Scientist: Which surface does this 68-residue minibinder cover on its target, the Yersinia phage tail fiber assembly protein?

The target sequence is MKINILDIHGFYLEDHVEGATPDNWTADLVGNGYYKAQYQGAIKNSETGEWTGGTWVETGGLSPEDIDILKGSLLASSNLEKASLMSHASDMIGAITDEIEGLEDSEEDVPANLRSDLKAWKQYRVKVKNVDVSLAPNIEWPVSPDAVLTEA

The starting binder is MSERERWRRAIELFDRINEGDDEALDEFLDAANEIIDGEFPEGYKEAMKMLLPIGIRLVEQRRRRRRQ

Co-folded model of the target and the binder:
């Protein structure tokens, strides 16, 4: 069961899926779109650590107008990054595919690393395609195969 | 320049980076660091700390593609 861990003042700390129940938590998940969320007005069960009946409030000190502006700028930048990563992955897939086909057409052996690289780039592209940019600023970007590759 | 104007300018510079103006990066870094080092409320500082690496990465990615 997914829960949110809180500090003693009700500020969101992190998601928690499994393990020992912390001292302060709620099953009323914060969701998306908060910069600095606080679970206000809740009642704490001192035996379980569970907070219930609260309301999530944005407390980051930004005005509502400035929050909307920030979210718009973040959405724009996140869409650009997603498009850039998709384009790069497609270029790598195309280049590796062409190299493999060239070797096969010349009846030459295809190094095993080319096939594994192609698979890694295809898997990466699927992961990037599935990134939900509406989760900004909490987007988790997949790790690029470039981060582990040292040769073409 | 008021705090609101400084915040708005920093965001406008970041938006110029989003629109492809890589030359805005240095000015954006200066504006964002002025906010972080200044007397702004913590939420505004945290927002700039989040935007800084994003702006840098966008420009670096576009510069890398141009140098290919």
């Amino acid at each position: 069961m997914k829960i949110n861990i809180l500090d003693i003042h009700g500020f969101y700390l992190e998601d928690h899926v499994e393990g020992a129940t912390p001292d302060n938590w709620t099953a009323d998940l914060v969701g998306n779109g908060y910069y600095k969320a606080q679970y206000q007005g809740a009642i704490k069960n001192s035996e379980t650590g569970e907070w219930t009946g609260g309301t999530w409030v944005e407390t980051g000190g930004l005005s509502p107008e400035d929050i909307d502006i920030l979210k718009g700028s973040l959405l724009a930048s996140s869409n650009l990054e997603k498009a850039s990563l998709m384009s790069h992955a497609s270029d790598m897939i195309g280049a590796i595919t062409d190299e493999i086909e060239g070797l096969e057409d010349s009846e030459e052996d295809v190094p095993a690393n080319l096939r594994s690289d192609l698979k890694a780039w295809k898997q990466y592209r699927v992961k990037v395609k599935n990134v939900d940019v509406s989760l900004a600023p909490n987007i988790e970007w997949p790790v690029s195969p470039d981060a582990v590759l040292t040769e073409a | 320049m008021s705090e609101r104007e400084r915040w708005r300018r920093a965001i406008e510079l970041f938006d110029r980076i989003n629109e492809g103006d890589d030359e805005a990066l240095d000015e954006f870094l200066d504006a964002a660091n002025e906010i972080i080092d200044g007397e702004f409320p913590e939420g505004y500082k945290e927002a700039m700390k989040m935007l800084l690496p994003i702006g840098i990465r966008l420009v670096e990615q576009r510069r890398r593609r141009r140098r290919q």

Colleague: Its first and third helices lie along a target helix bearing Asp66, Ile69, Leu70, Ser73, Leu74 and Ser77, and reach the neighboring loops. All structures and binding outcomes here are computed predictions, with nothing measured in an assay.

Scientist: What happens with Ala47→Asn and Leu51→Gln in the binder's third helix?

Colleague: The pair is predicted to impair binding severely. Both original residues touch the target's Leu70, and Leu51 also meets Leu74. The mutant cannot be placed reliably, plausibly because polar amides suit this leucine patch poorly.

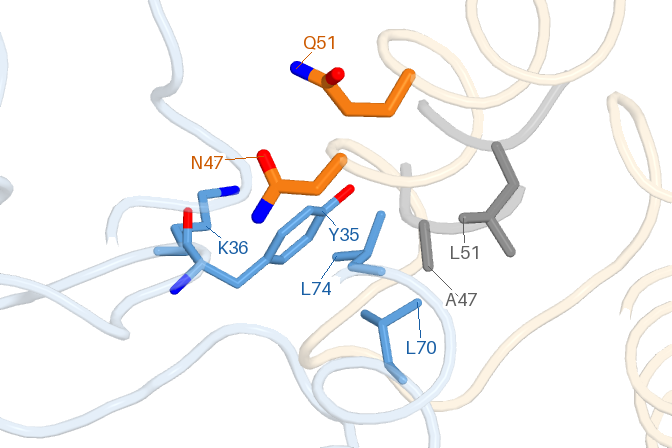
Ala47→Asn and Leu51→Gln are overlaid on the parent pose near target Leu70 and Leu74, with old side chains gray, new ones orange and target residues blue. Throughout, dashed lines are the polar contacts of just the one model drawn; the text counts only contacts that most of the models share.

Scientist: And Arg4→Tyr, Phe14→Leu, Glu46→Phe and Met50→Phe together?

Colleague: That ranks far worse, and its position on the target is uncertain. In the parent sequence, Arg4 and Glu46 form salt bridges with target Asp66 and Lys36, Phe14 covers Ser73 and Ser77, and Met50 meets Leu74 and Pro137. Removing those charges or reshaping the packing could each be responsible.

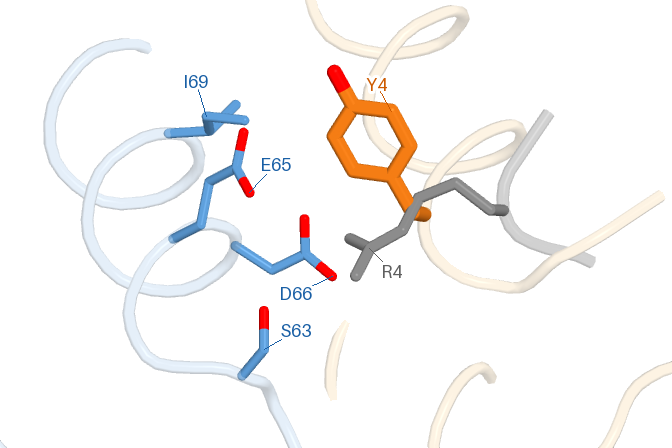
Arg4→Tyr is overlaid on the parent pose near target Glu65 and Asp66.

Scientist: What about Trp7→Phe with Gly43→Ser?

Colleague: This mutant outperforms in silico and becomes the parent sequence. Phe7 stays against target Leu62 and Asp66, without tryptophan's hydrogen bond. Ser43 touches target Gly61, replacing a backbone bond to Gly60. The binder's Tyr44 loses its hydrogen bonds, but its Arg8 gains a salt bridge to Asp66, which may compensate.

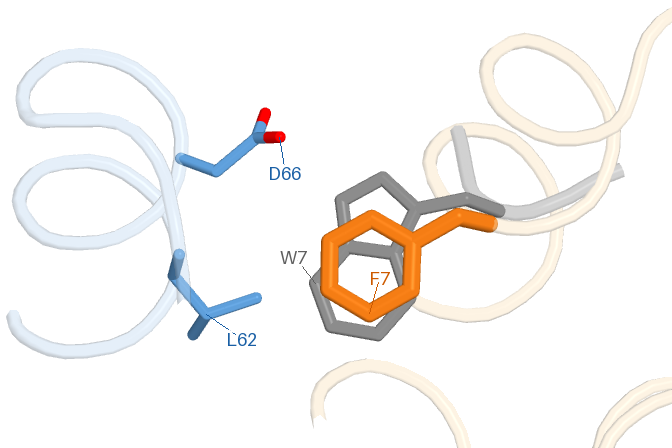
Trp7→Phe is shown in the new pose beside target Leu62 and Asp66.

Scientist: How do Glu3→Pro and Gln61→Glu fare?

Colleague: They are expected to enhance affinity, and both carry forward. Glu3 has no lasting contact, whereas Pro3 rests on target Tyr34 and Glu58, and the binder's Ser2 and Arg4 now engage Gly33. Glu61 trades a hydrogen bond to target Ser84 for a place near the like-charged Glu81. That looks unfavorable, so proline seems the likelier contributor.

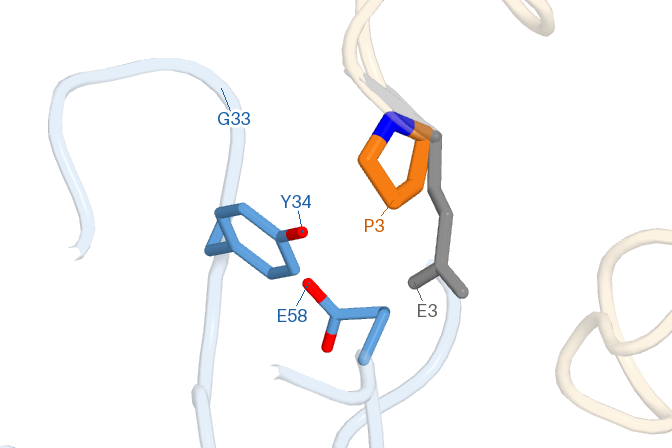
Glu3→Pro is shown in the new pose beside target Gly33, Tyr34 and Glu58.

Scientist: What of Phe7→Ile, Asp15→Asn, Glu42→Pro and Tyr44→Phe?

Colleague: The combination ranks better and is the new parent sequence. Ile7 retains target Leu62 but leaves Asp66, Asn15 preserves the hydrogen bond to Ser73, and Phe44 stays against Gly61 and Leu62. Position 42 has no persistent contact either way. Shedding negative charge near an acidic surface might help, but the contacts offer no clear explanation.

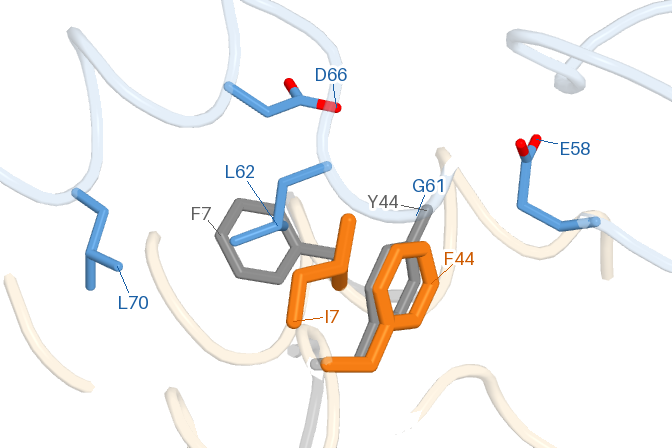
Tyr44→Phe and Phe7→Ile appear near target Gly61, Leu62 and Asp66.

Scientist: Suppose we have Pro3→Glu and Asn18→His.

Colleague: The mutant underperforms badly in silico, with no dependable bound arrangement. It replaces both the proline against target Tyr34 and Glu58 and the asparagine that bonds to Ser73's backbone and touches Ser77 and Leu80. This pair alone cannot tell us which matters.

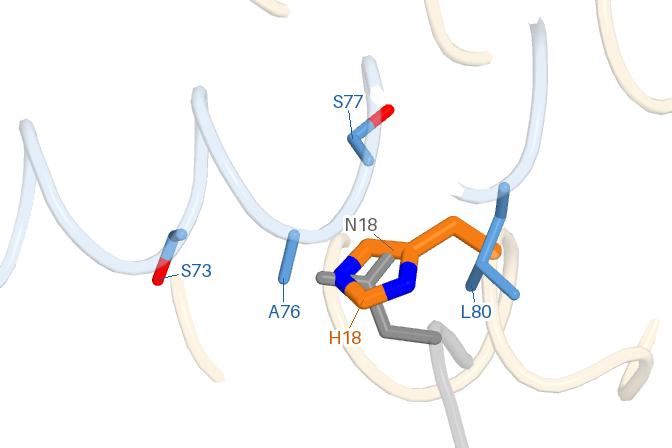
Asn18→His appears near target Ser73, Ser77 and Leu80.

Scientist: And Arg4→Tyr with Phe44→Met?

Colleague: They are expected to reduce affinity sharply. Tyr4 keeps the backbone bond to target Gly33 and adds contact with Asp66, while Met44 still meets Gly61 and Leu62. However, the binder's Ile11 loses target Ile69 and its Ala47 loses Leu70, suggesting that the helices sit less snugly.

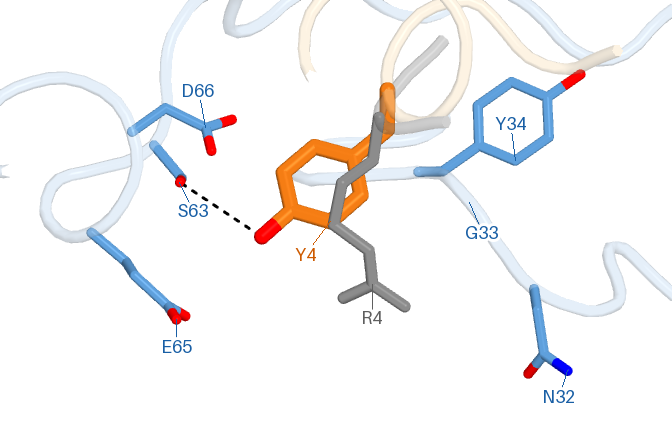
Arg4→Tyr appears near target Gly33 and Asp66.

Scientist: What do Ile11→Leu and Asn18→Gln do?

Colleague: They rank worse. Leu11 adds target Leu70 to its contact with Ile69, and Gln18 keeps the bond to Ser73's backbone, gains one to Ser77 and leaves Leu80. Meanwhile, the binder's Phe14 loses Ser77 and its Asn15 loses the bond to Ser73. The longer glutamine may unsettle these neighbors, though Leu11 could too.

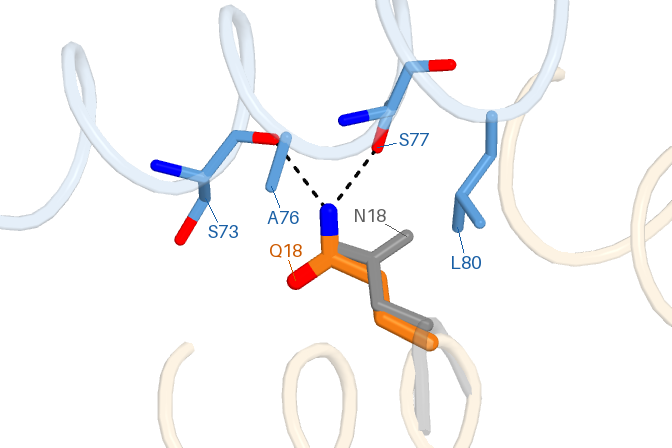
Asn18→Gln appears near target Ser73, Ser77 and Leu80.

Scientist: How about Ala47→Ile and Ile54→Leu?

Colleague: Binding is predicted to be impaired. Ile47 reaches target Leu62 as well as Leu70, while position 54 only grazes Leu74 and Ser77 in either form. Despite new salt bridges from Arg4, the binder loses Ser43's bond to Leu62 and Ile11's contact with Ile69. Extra bulk at 47 may displace them.

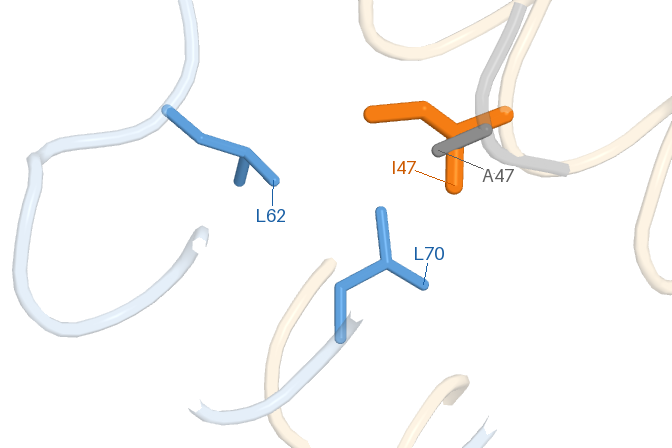
Ala47→Ile appears beside target Leu62 and Leu70.

Scientist: What does Pro3→Glu do alone?

Colleague: It ranks far worse. Glu3 bonds to the backbone of target Glu58, but proline's packing against Tyr34 and Glu58 is gone, as are Ser2's contact and Arg4's backbone bond with target Gly33. The rigid ring probably helps seat the start of this helix. This change could also account for the earlier result with His18.

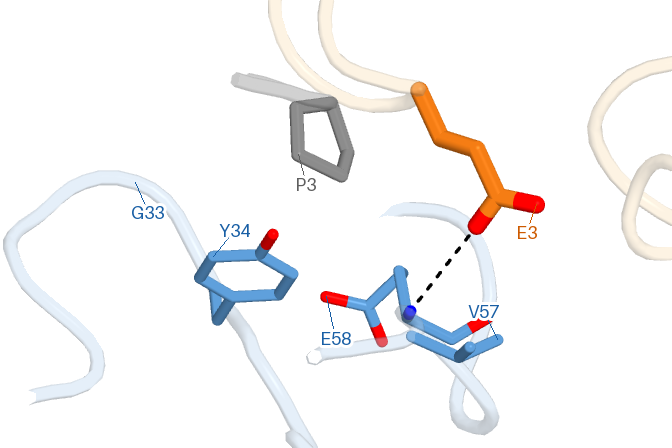
Pro3→Glu appears near target Gly33, Tyr34 and Glu58.

Scientist: And Arg4→Glu with Arg65→Gly?

Colleague: That underperforms in silico. Glu4 lets go of target Gly33, and Gly65 cannot make arginine's hydrogen bond to Ser84. The binder's Ser2 and Pro3 disengage too, although Pro41 and Pro42 gain contacts. Repulsion between Glu4 and the target's acidic residues is plausible, as is a less stable helix with glycine.

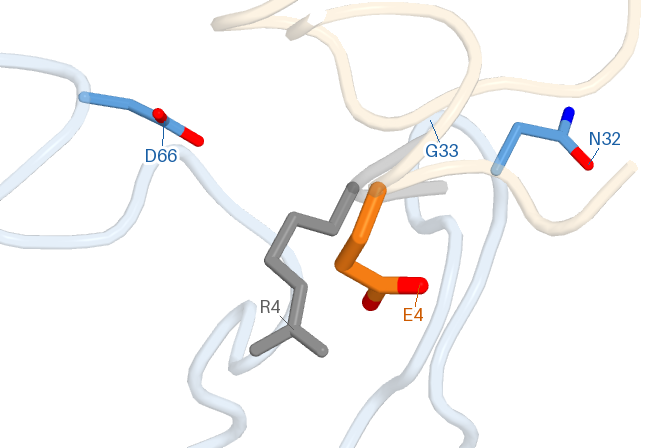
Arg4→Glu appears near target Gly33 and Asp66.

Scientist: What about Asn18→Ser alone?

Colleague: It is predicted to improve binding, so it joins the parent sequence. Serine gives up target Leu80 and the bond to Ser73's backbone, but hydrogen-bonds to Ser77 while staying against it. The binder's Ala47 leaves Leu70, while Arg57 gains Trp141, Leu58 gains Glu81 and Arg64 pairs with Asp146. A shorter side chain may let that end of the binder settle closer.

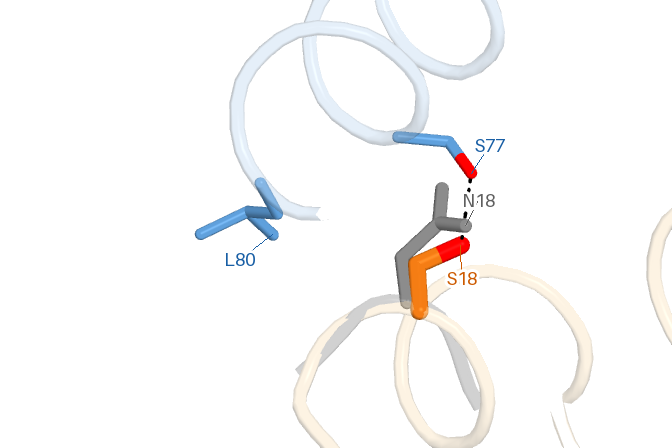
Asn18→Ser is shown in the new pose near target Ser77 and Leu80.

Scientist: How does Arg4→Tyr fare alongside Glu61→Leu?

Colleague: A large reduction in affinity is expected. Tyr4 extends beyond target Gly33 to residues including Tyr35, Glu58 and Ser63, and Leu61 meets Leu85 where glutamate has no stable partner. Yet the binder loses Ile11's contact with Ile69, Ser18's bond to Ser77 and Arg64's salt bridge. Local gains may come at the expense of the overall fit. Every mutant with Tyr4 so far ranks far worse, though none isolates it.

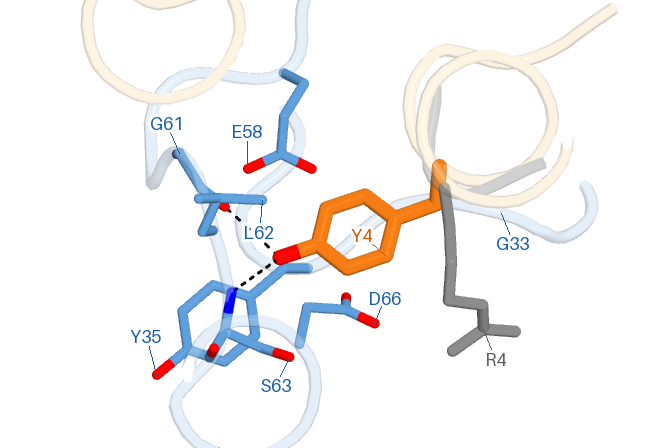
Arg4→Tyr appears among target Gly33, Tyr35, Glu58, Ser63 and Asp66.

Scientist: And Asn15→His with Ser43→Met?

Colleague: They rank much worse, and the prediction settles on no trustworthy placement. In the parent sequence, Asn15 bonds to target Ser73, and Ser43 nestles against Leu62 and bonds to its backbone. Either larger replacement could crowd its site, and methionine lacks serine's hydroxyl.

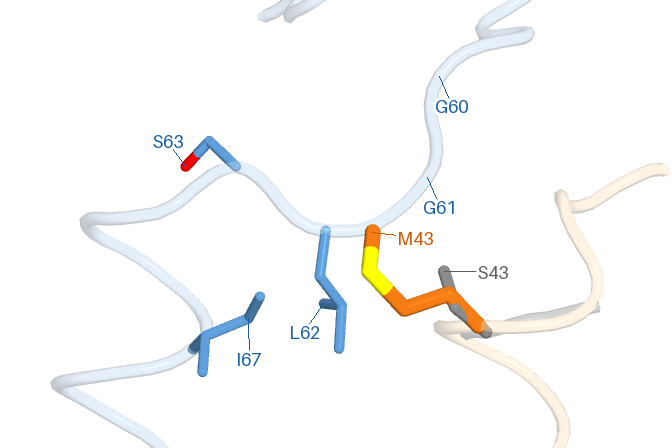
Ser43→Met is overlaid on the parent pose near target Gly61, Leu62 and Ser63.

Scientist: What does Arg64→His do?

Colleague: It ranks about the same, so arginine stays. His64 touches target Thr150, replacing the salt bridge to Asp146 and contact with Ala147. The binder's Arg65 also loses its pairing with target Glu81. These peripheral salt bridges seem to contribute little, perhaps because water competes for the charges.

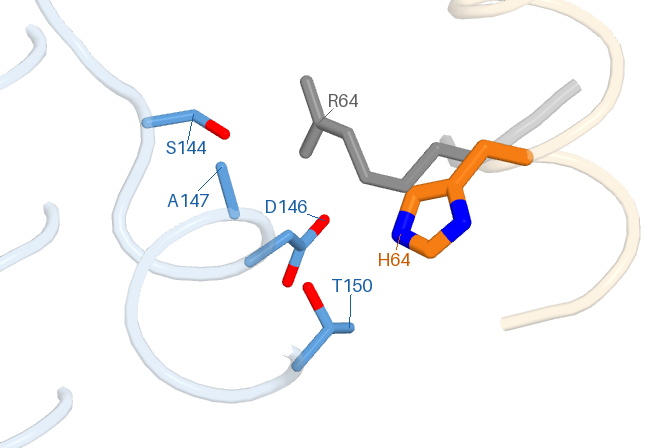
Arg64→His appears near target Asp146, Ala147 and Thr150.

Scientist: And Pro3→Thr?

Colleague: It is predicted to impair binding greatly. Thr3 leaves target Tyr34 and Glu58 and only brushes Gly33. The binder also loses Ser2's contact and Arg4's backbone bond with Gly33, and Ile7's contact with Leu62. Since neutral threonine falls short as glutamate does, proline's shape and rigidity probably matter beyond simply avoiding a charge.

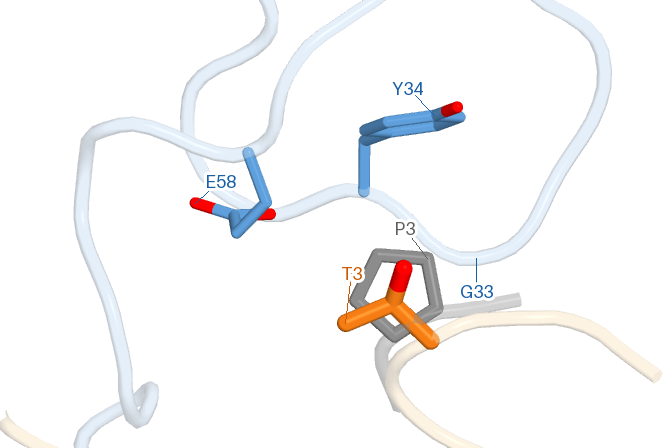
Pro3→Thr appears near target Gly33, Tyr34 and Glu58.

Scientist: Which design comes out best overall?

Colleague: The Asn18→Ser mutant, which ranks far better than the start and has a confidently predicted interface. It also carries Glu3→Pro, Trp7→Ile, Asp15→Asn, Glu42→Pro, Gly43→Ser, Tyr44→Phe and Gln61→Glu.

Its sequence is MSPRERIRRAIELFNRISEGDDEALDEFLDAANEIIDGEFPPSFKEAMKMLLPIGIRLVEERRRRRRQ

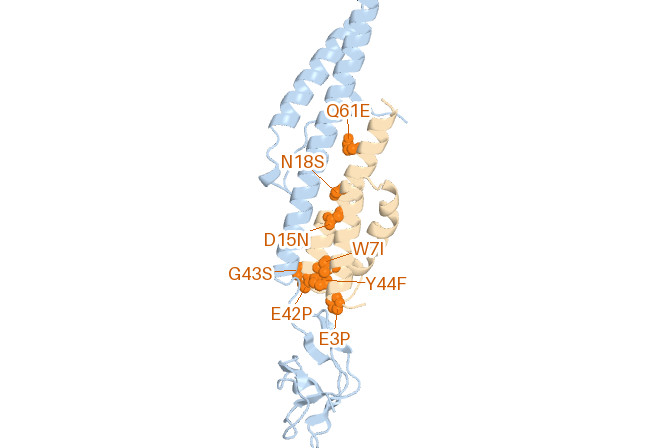
The final complex shows the target in pale blue, the binder in pale orange and side chains differing from the start as orange spheres.

Scientist: So what does this target want from a binder?

Colleague: The predictions favor proline at binder position 3, against target Tyr34 and Glu58, and a short polar serine at 18, bonding to Ser77. Single changes support both. The remaining preferences rest on combined changes and modelled contacts: nonpolar Ile7, Ile11, Phe44, Met50 and Leu51 over the target surface formed by Leu62, Ile69, Leu70 and Leu74, with Phe14 against Ser73 and Ser77. Compact Asn15 and Ser43 supply hydrogen bonds to target Ser73 and the Leu62 backbone. Arginine suits position 4 beside Gly33 and position 8 facing Glu65 and Asp66, while 64 tolerates histidine.

The predictions argue against replacing Pro3 with glutamate or threonine. More tentatively, they disfavor tyrosine or glutamate at 4, polar residues over the leucine patch, and extra bulk at 15, 18, 43 or 47, since added local contacts often accompany losses elsewhere along the helices.